The target is superoxide dismutase: MKSHSSTYIIAAAAAIFSFTSATTVDAHCQVPCGIYSDDTVLKDLHTHQATIAKAMQQINELSKDANKNANQLTRWVNNKEEHATKIQETMSQYFLAQRLKLDEKESNKESYLKKLTLSHEIIVLAMKCKQGTDTGNAEKLHKAIDAFTTAYTAK

The starting nanobody, numbered sequentially rather than by an antibody scheme: EVQLLESGGGEVQPGGSLRLSCAASGFSLSGGRSSWYRQAPGKQREWVSVIFFEGLIAYAESVKGRFTISRDNAKNTLYLQMSSLRAEDTAVYYCAKKTLEFFFPRRTYWGQGTLVTVKP

Structure prediction before any mutation:
């Protein structure tokens, strides 16, 4: 008897691992720095949230026969987690580290605190979206991203 | 550091039962995907069971109805209750975890394995 089934399971896991391990290529090789404007980054947040919501729907449907659908479930669960992680990275590394300036703590305190509070909420809601498929969390995440976008772009 | 440590392997007669444990340290097993794999001598590692998250569990067809995966978040331990064991269940069993924690590299972590031998 060949080790065919063992090979496919291990190979599938390795393939998923290999692709996710190569995520560093996106930032360095493929995209010029001048393309990432605030508008593009804010749109990407919304796209990540929509992908999470779609992934939850797919996972909930596939869960009706989890044993048969285990490979598809794994792919959608990975997809949901990856997009939620991208939201957390964007909120921390782009907005909190580079766009919410410490000078604003005093010169524009209310706006600063609102954006800071919404950033924390988005990061926590993204983690909750990683942890399960409660679509209410994806809806709350959508609303928090909308509120942040409004606060960030207000004059 | 992140560490997964399996235990509970041993020798058993056909039809017998064993409970494997996988204790995690350095991160929480709550949330995220927790899995069991096995590798028989001379064969490729194969998937056995997975908890994707609370309430969503899947089993390989070869073990369905005989094995039960569970997780105790308070003890940070993953379990595999094996019953009705057969000779073809003889393998080194590995636990695996894909962490959700932000500061850890996004990859699957593996334990060192525990040997289960079901006598012919």
């Amino acid at each position: 008897m060949k080790s065919h089934s063992s090979t496919y399971i291990i190979a599938a896991a390795a393939a998923i691992f290999s692709f996710t391990s190569a995520t560093t290529v996106d930032a360095h090789c493929q995209v010029p720095c001048g393309i990432y404007s605030d508008d593009t980054v804010l749109k990407d947040l919304h796209t990540h949230q929509a992908t999470i919501a779609k992934a939850m729907q797919q996972i909930n449907e596939l869960s009706k026969d989890a044993n048969k659908n285990a490979n598809q479930l794994t792919r959608w669960v990975n997809n949901k987690e990856e997009h939620a992680t991208k939201i957390q990275e964007t909120m921390s590394q782009y907005f909190l580290a580079q766009r919410l300036k410490l000078d604003e703590k005093e010169s524009n305190k209310e706006s600063y605190l609102k954006k800071l509070t919404l950033s924390h909420e988005i990061i926590v809601l993204a983690m909750k979206c990683k942890q399960g498929t409660d679509t209410g969390n994806a809806e709350k995440l959508h609303k928090a991203i909308d509120a942040f976008t409004t606060a960030y772009t207000a004059k | 550091e992140v560490q997964l440590l399996e235990s509970g392997g041993g020798e058993v007669q056909p039809g017998g039962s064993l409970r494997l444990s996988c204790a995690a340290s350095g991160f929480s097993l709550s949330g995220g995907r927790s899995s069991w794999y096995r590798q028989a001598p001379g064969k490729q590692r194969e998937w056995v069971s997975v908890i994707f998250f609370e309430g969503l569990i899947a089993y390989a067809e070869s073990v369905k109805g005989r094995f039960t995966i569970s997780r105790d978040n308070a003890k940070n331990t993953l379990y595999l209750q094996m019953s009705s064991l057969r000779a073809e269940d003889t393998a080194v069993y590995y636990c695996a975890k894909k962490t959700l924690e932000f500061f850890f590299p996004r990859r699957t972590y593996w334990g060192q394995g525990t040997l289960v031998t079901v006598k012919p």

All structures and outcomes here are computed predictions, with no binding measurements behind them.

## L100E

In CDR3, the binder's Leu100 rests against the target's Glu81, Lys130 and Gln131. What happens when L100E puts a negative charge there?

The candidate ranks far worse than the start, which remains the working design. No reliable pose emerges, but a carboxylate is plausibly costly to bury beside the target's Glu81, even with a lysine nearby.

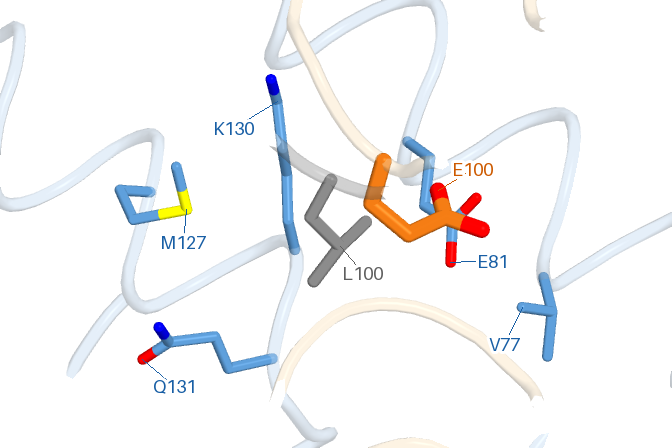
L100E laid onto the earlier pose, with the old side chain gray, the new one orange, and target residues Val77, Glu81, Met127, Lys130 and Gln131 blue. The close-ups each come from a single predicted structure, whose polar contacts are dashed; a bond that most other predictions lack is treated as absent in the text.

## F53Q+K98Q

The binder's Phe53, in CDR2, lies against target residues Ile59, Gly132 and Thr133, while its Lys98, in CDR3, hydrogen-bonds to the target's Asn78. Can glutamine serve in both places?

F53Q+K98Q is predicted to destabilize the complex greatly and is dropped. The binder cannot be placed with confidence. Losing the aromatic ring may be responsible, but this candidate cannot separate the edits.

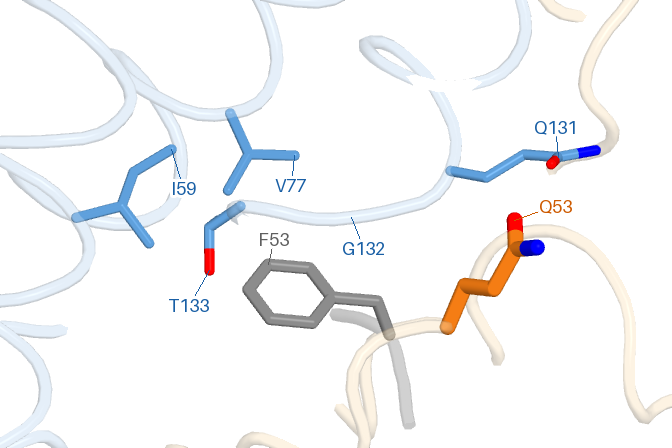
F53Q with target residues Ile59, Val77, Gln131, Gly132 and Thr133.

## R106G

Arg106 in the binder's CDR3 leans on the target's Glu82 and Thr85. What follows when R106G removes the side chain?

The candidate ranks better and becomes the working design. Gly106 makes no lasting contact, but the pose shifts. The binder's Phe102 trades its packing against the target's Gln88 for contact with Val124 and backbone hydrogen bonds with Gln88 and Lys130. Glycine may let the loop settle more comfortably.

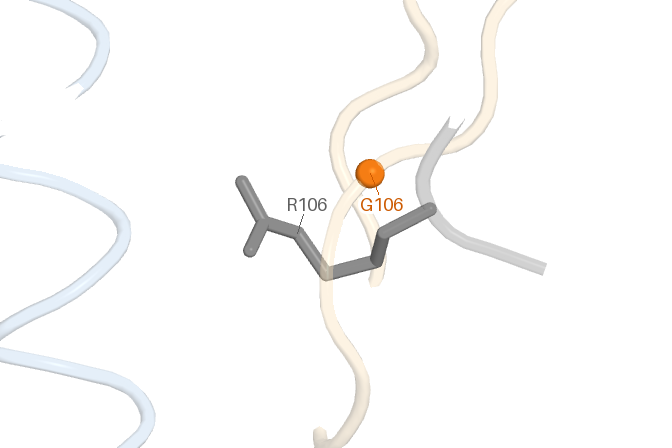
R106G, with the old binder laid onto the new pose.

## K98E

The binder's Lys98 donates a hydrogen bond to the target's Asn78. How does reversing its charge with K98E fare?

It ranks far worse, so lysine stays. Glu98 finds no steady partner, the pose moves, and the binder's Phe102 leaves the target's Val124. Repulsion from the target's nearby Glu81 is a likely cause.

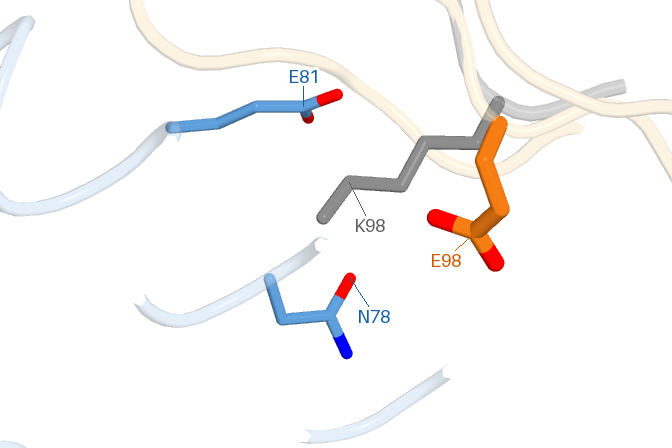
K98E with target residues Asn78 and Glu81.

## T108I

Thr108, late in the binder's CDR3, has no consistent contact with the target. Does making it hydrophobic with T108I matter?

The ranking is essentially unchanged, and the edit is not kept. Isoleucine also stays clear of the target, which probably explains the indifference.

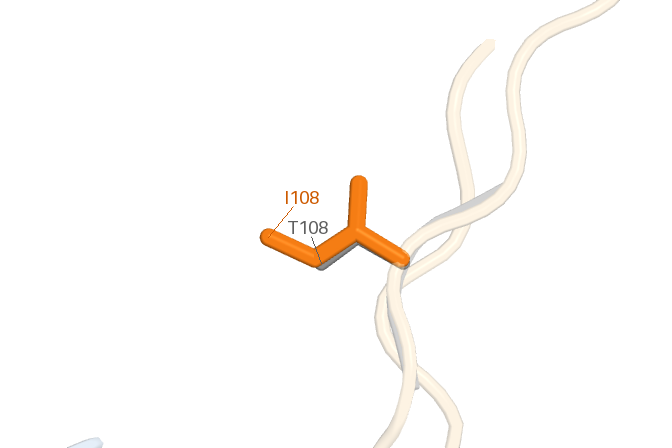
T108I, with no target residue close enough to draw.

## E101P

The binder's Glu101, in CDR3, has a backbone hydrogen bond with the target's Lys130. What does E101P do by removing the charge and constraining the backbone?

The candidate ranks about level, and glutamate stays. Proline preserves the bond, suggesting that it does not need the acidic side chain. The binder's Lys98 gains a salt bridge with the target's Glu81, without evident benefit.

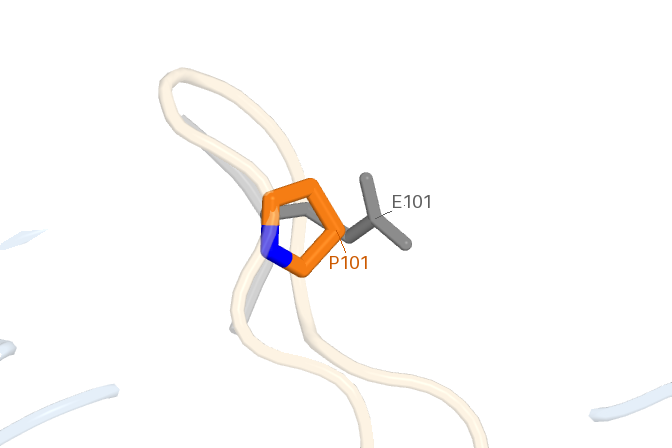
E101P, with the old binder superimposed on the new pose.

## L56K+F103W

The binder's Leu56, in CDR2, contacts the target's Ser63 and Leu73, and its Phe103, in CDR3, meets the target's Gln88 and Ser92. How does L56K+F103W fare, adding a charge at one site and a larger ring at the other?

The pair ranks far worse and is set aside. No dependable pose is available to explain why. Lysine may suit the target's Leu73 poorly, tryptophan may crowd its site, or both.

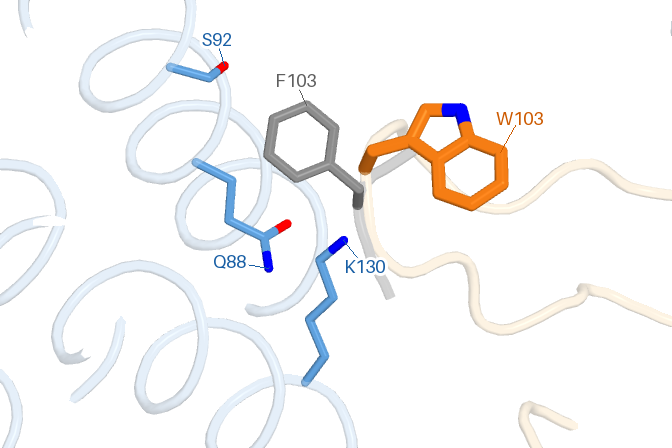
F103W with target residues Gln88, Ser92 and Lys130.

## L56S

Now take the binder's Leu56 alone, still against the target's Ser63 and Leu73. Would the small hydroxyl side chain of L56S suit those neighbors?

A large destabilization is predicted, and leucine is retained. The pose is again uncertain. Serine could in principle pair with the target's serine, but it probably gives up too much nonpolar contact with Leu73.

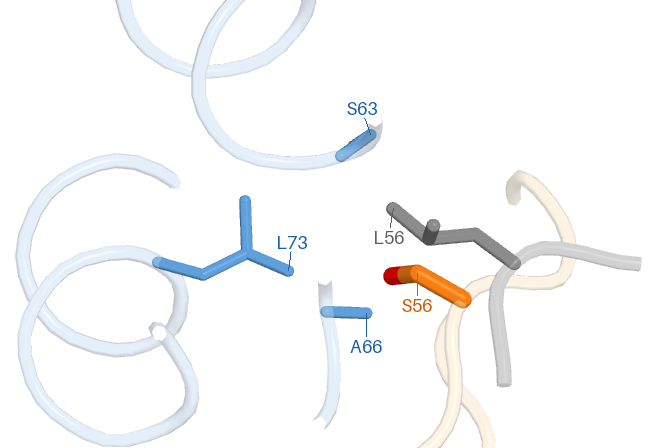
L56S with target residues Ser63, Ala66 and Leu73.

## F104R

Phe104 in the binder's CDR3 only grazes the target's Thr85 and Lys130. What if F104R exchanges the ring for a long, positive side chain?

This edit is predicted to stabilize the complex and joins R106G in the working design. Arg104 lightly touches the same residues and the target's Glu89. The binder's Phe103 gains a backbone hydrogen bond with the target's Gln88 and contact with Ile123, while the binder's Lys98 forms a salt bridge with the target's Glu81. Binder residues Leu100 and Phe102 give up some contacts. Arginine may suit a lightly packed spot near an acid better than phenylalanine does.

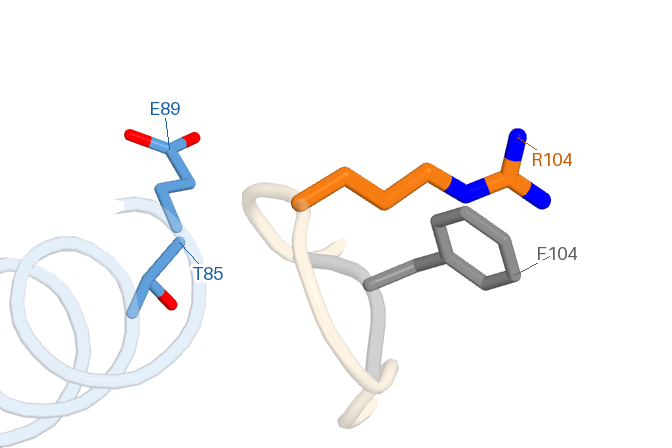
F104R with target residues Thr85 and Glu89.

## L56T

Threonine offers a methyl group as well as a hydroxyl. Can L56T stand in for the binder's Leu56 against the target's Ser63 and Leu73?

The candidate ranks far worse and is discarded. Thr56 merely brushes the target's Ser63, Ala66 and Leu73. The binder's Phe53 also loses the target's Ile59 and Thr133, though it gains Gln131. Together with the serine result, this suggests a need for leucine's hydrophobic reach.

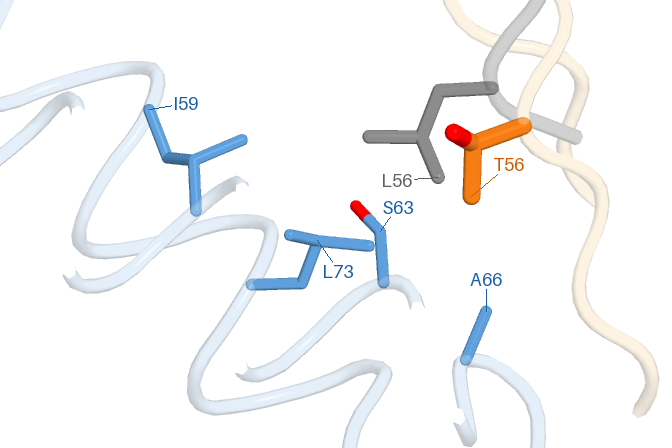
L56T with target residues Ile59, Ser63, Ala66 and Leu73.

## G55D+P105N

The binder's Gly55, in CDR2, has no steady target partner, and its Pro105, in CDR3, skims the target's Thr85 and Glu89. What comes of making both polar with G55D+P105N?

The result ranks better, and both edits enter the working design. Asp55 makes no lasting contact, whereas Asn105 settles against the target's Glu82 and Thr85 and hydrogen-bonds to the latter. The binder's Phe53 exchanges the target's Ile59 for Val77, Lys80 and Gln131. The new hydrogen bond is an attractive explanation, but neither edit can be credited alone.

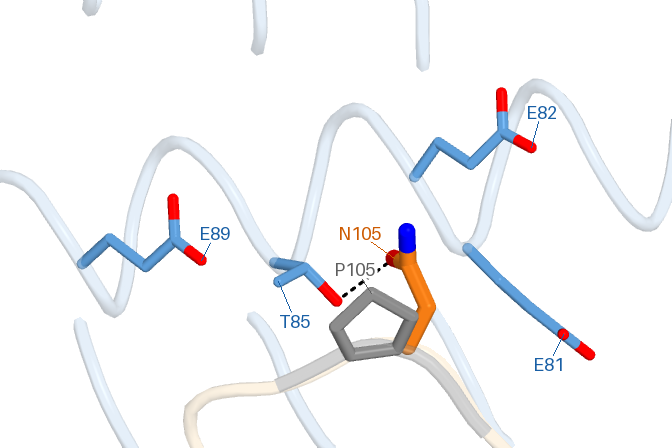
P105N with target residues Glu81, Glu82, Thr85 and Glu89.

## R104W

The binder's Arg104 now has backbone hydrogen bonds with the target's Thr85 and Lys130. How does the broad indole of R104W compare?

It ranks worse, so arginine remains. Trp104 keeps only the bond with Lys130. The backbone bond to the target's Gln88 passes from the binder's Phe103 to its Phe102. As with phenylalanine, an aromatic ring seems less suited to these polar surroundings.

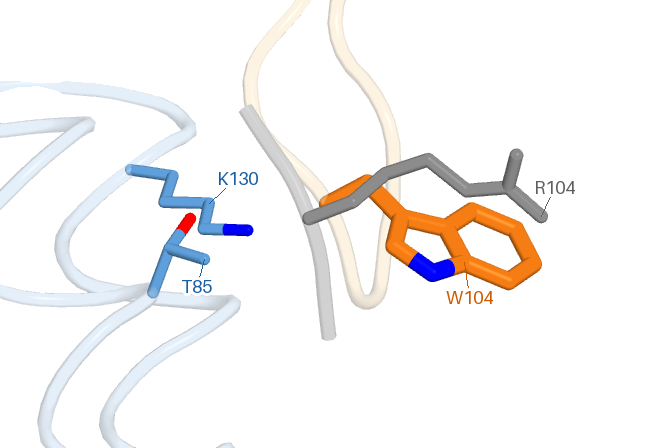
R104W with target residues Thr85 and Lys130.

## F52M

Phe52 in the binder's CDR2 covers Leu73, Thr74 and Val77 on a target helix. Can the flexible, nonpolar side chain of F52M do the same job?

The predicted stability hardly moves, and the working design keeps phenylalanine. Met52 touches only the target's Leu73, and the binder's Phe53 loses the target's Lys80. Apparently the ring is not essential here, and fewer contacts need not mean a lower rank.

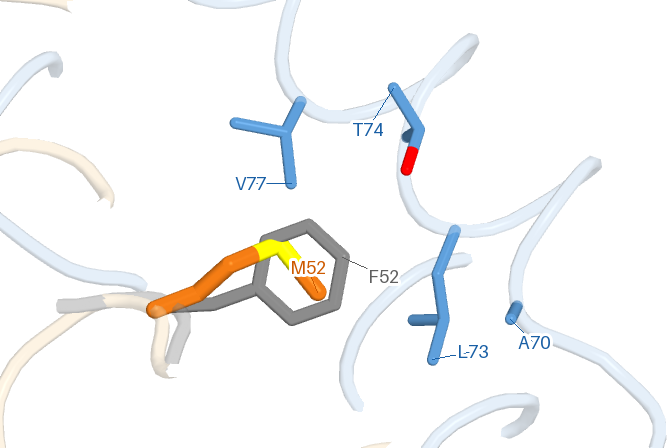
F52M with target residues Ala70, Leu73, Thr74 and Val77.

## F52I+N105P

The binder's Phe52 spans the target's Leu73, Thr74 and Val77, and its Asn105 engages the target's Glu82 and Thr85. What happens when F52I+N105P introduces a branched side chain and restores proline?

The combination is predicted to destabilize the complex and is not carried forward. Ile52 reaches only the target's Val77, while Pro105 just brushes Thr85, without the hydrogen bond. Either loss could account for the decline, so the value of asparagine remains plausible but unproven.

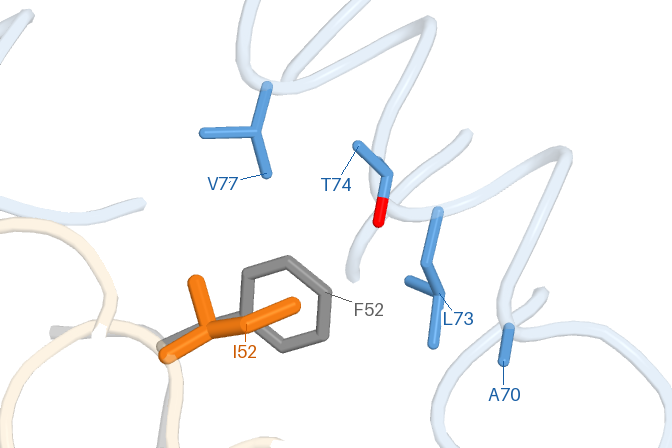
F52I with target residues Ala70, Leu73, Thr74 and Val77.

## R104L

Return to the binder's Arg104 and its backbone hydrogen bonds with the target's Thr85 and Lys130. Does a smaller, aliphatic side chain, R104L, fit here?

The candidate ranks far worse, leaving the working design unchanged. Leu104 scarcely reaches the target's Thr85. The binder's Glu101 loses its bond with the target's Lys130, and its Phe102 comes off the target's Ile123 and Met127. Arginine has outranked phenylalanine, tryptophan and leucine, perhaps because its polar reach helps position the surrounding loop.

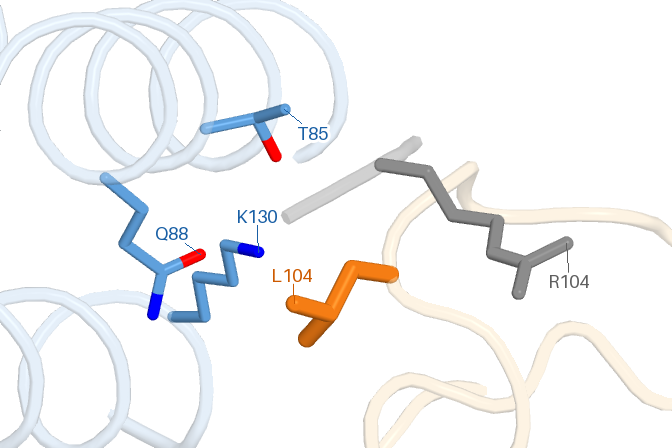
R104L with target residues Thr85, Gln88 and Lys130.

## K98T

The binder's Lys98 has both a hydrogen bond to the target's Asn78 and a salt bridge with Glu81. What does the short, neutral side chain of K98T change?

The ranking stays about the same, and lysine is kept. Thr98 makes no steady contact, so those bonds appear to bring little net benefit, perhaps because water competes for them. In hindsight, K98E probably suffers from its negative charge, and F53Q becomes the likelier culprit in F53Q+K98Q.

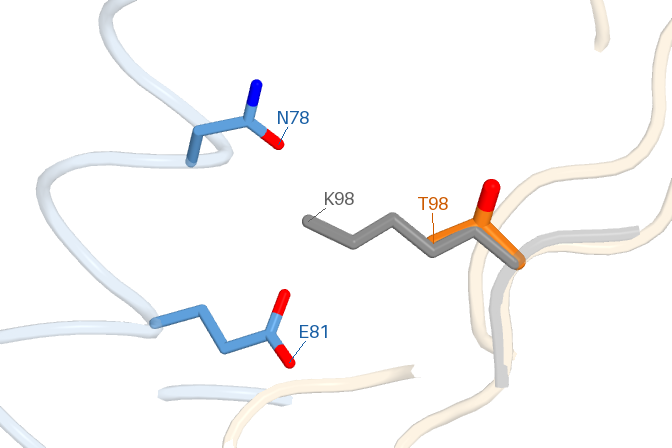
K98T with target residues Asn78 and Glu81.

## What does this target want from a binder?

The best design carries G55D+F104R+P105N+R106G and ranks far better than the start, with a confidently predicted interface.

Its sequence: EVQLLESGGGEVQPGGSLRLSCAASGFSLSGGRSSWYRQAPGKQREWVSVIFFEDLIAYAESVKGRFTISRDNAKNTLYLQMSSLRAEDTAVYYCAKKTLEFFRNGRTYWGQGTLVTVKP

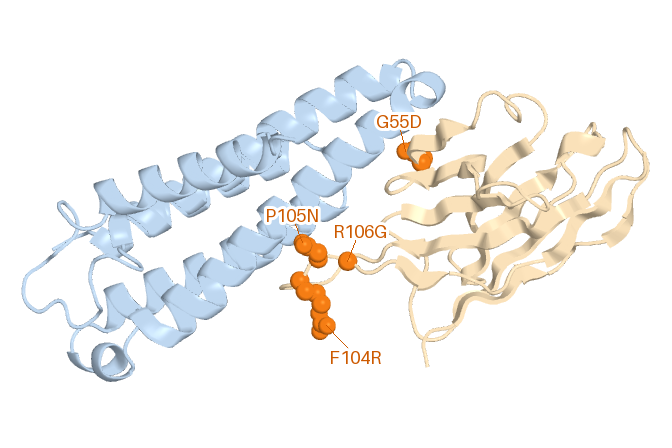
The whole final complex, with the target pale blue, the binder pale orange, and side chains that differ from the start as orange spheres.

The predictions favor hydrophobic side chains at the binder's main packing sites. The clearest cases are Leu56, against the target's Ser63 and Leu73, and Leu100, against its Glu81, Lys130 and Gln131. The binder's Phe53 probably belongs with them, spanning the target's Val77, Lys80 and Gln131 through Thr133. Binder position 52 accepts phenylalanine or methionine.

In CDR3, the binder's Phe102 and Phe103 together cover the target's Ile123, Met127, Gln88 and Ser92, though neither is tested alone. Beyond them, the predictions favor a polar, flexible stretch: arginine at 104, glycine at 106, and asparagine at 105, whose gain is seen only alongside Asp55. The binder's Arg33 and framework residues Trp47, Ala58, Tyr59 and Lys64 add contacts of untested importance.

The predictions disfavor small polar residues at binder position 56, glutamate at 98 or 100 near the target's Glu81, and hydrophobic replacements for Arg104. They are largely indifferent to threonine at binder position 98, proline at 101 and isoleucine at 108.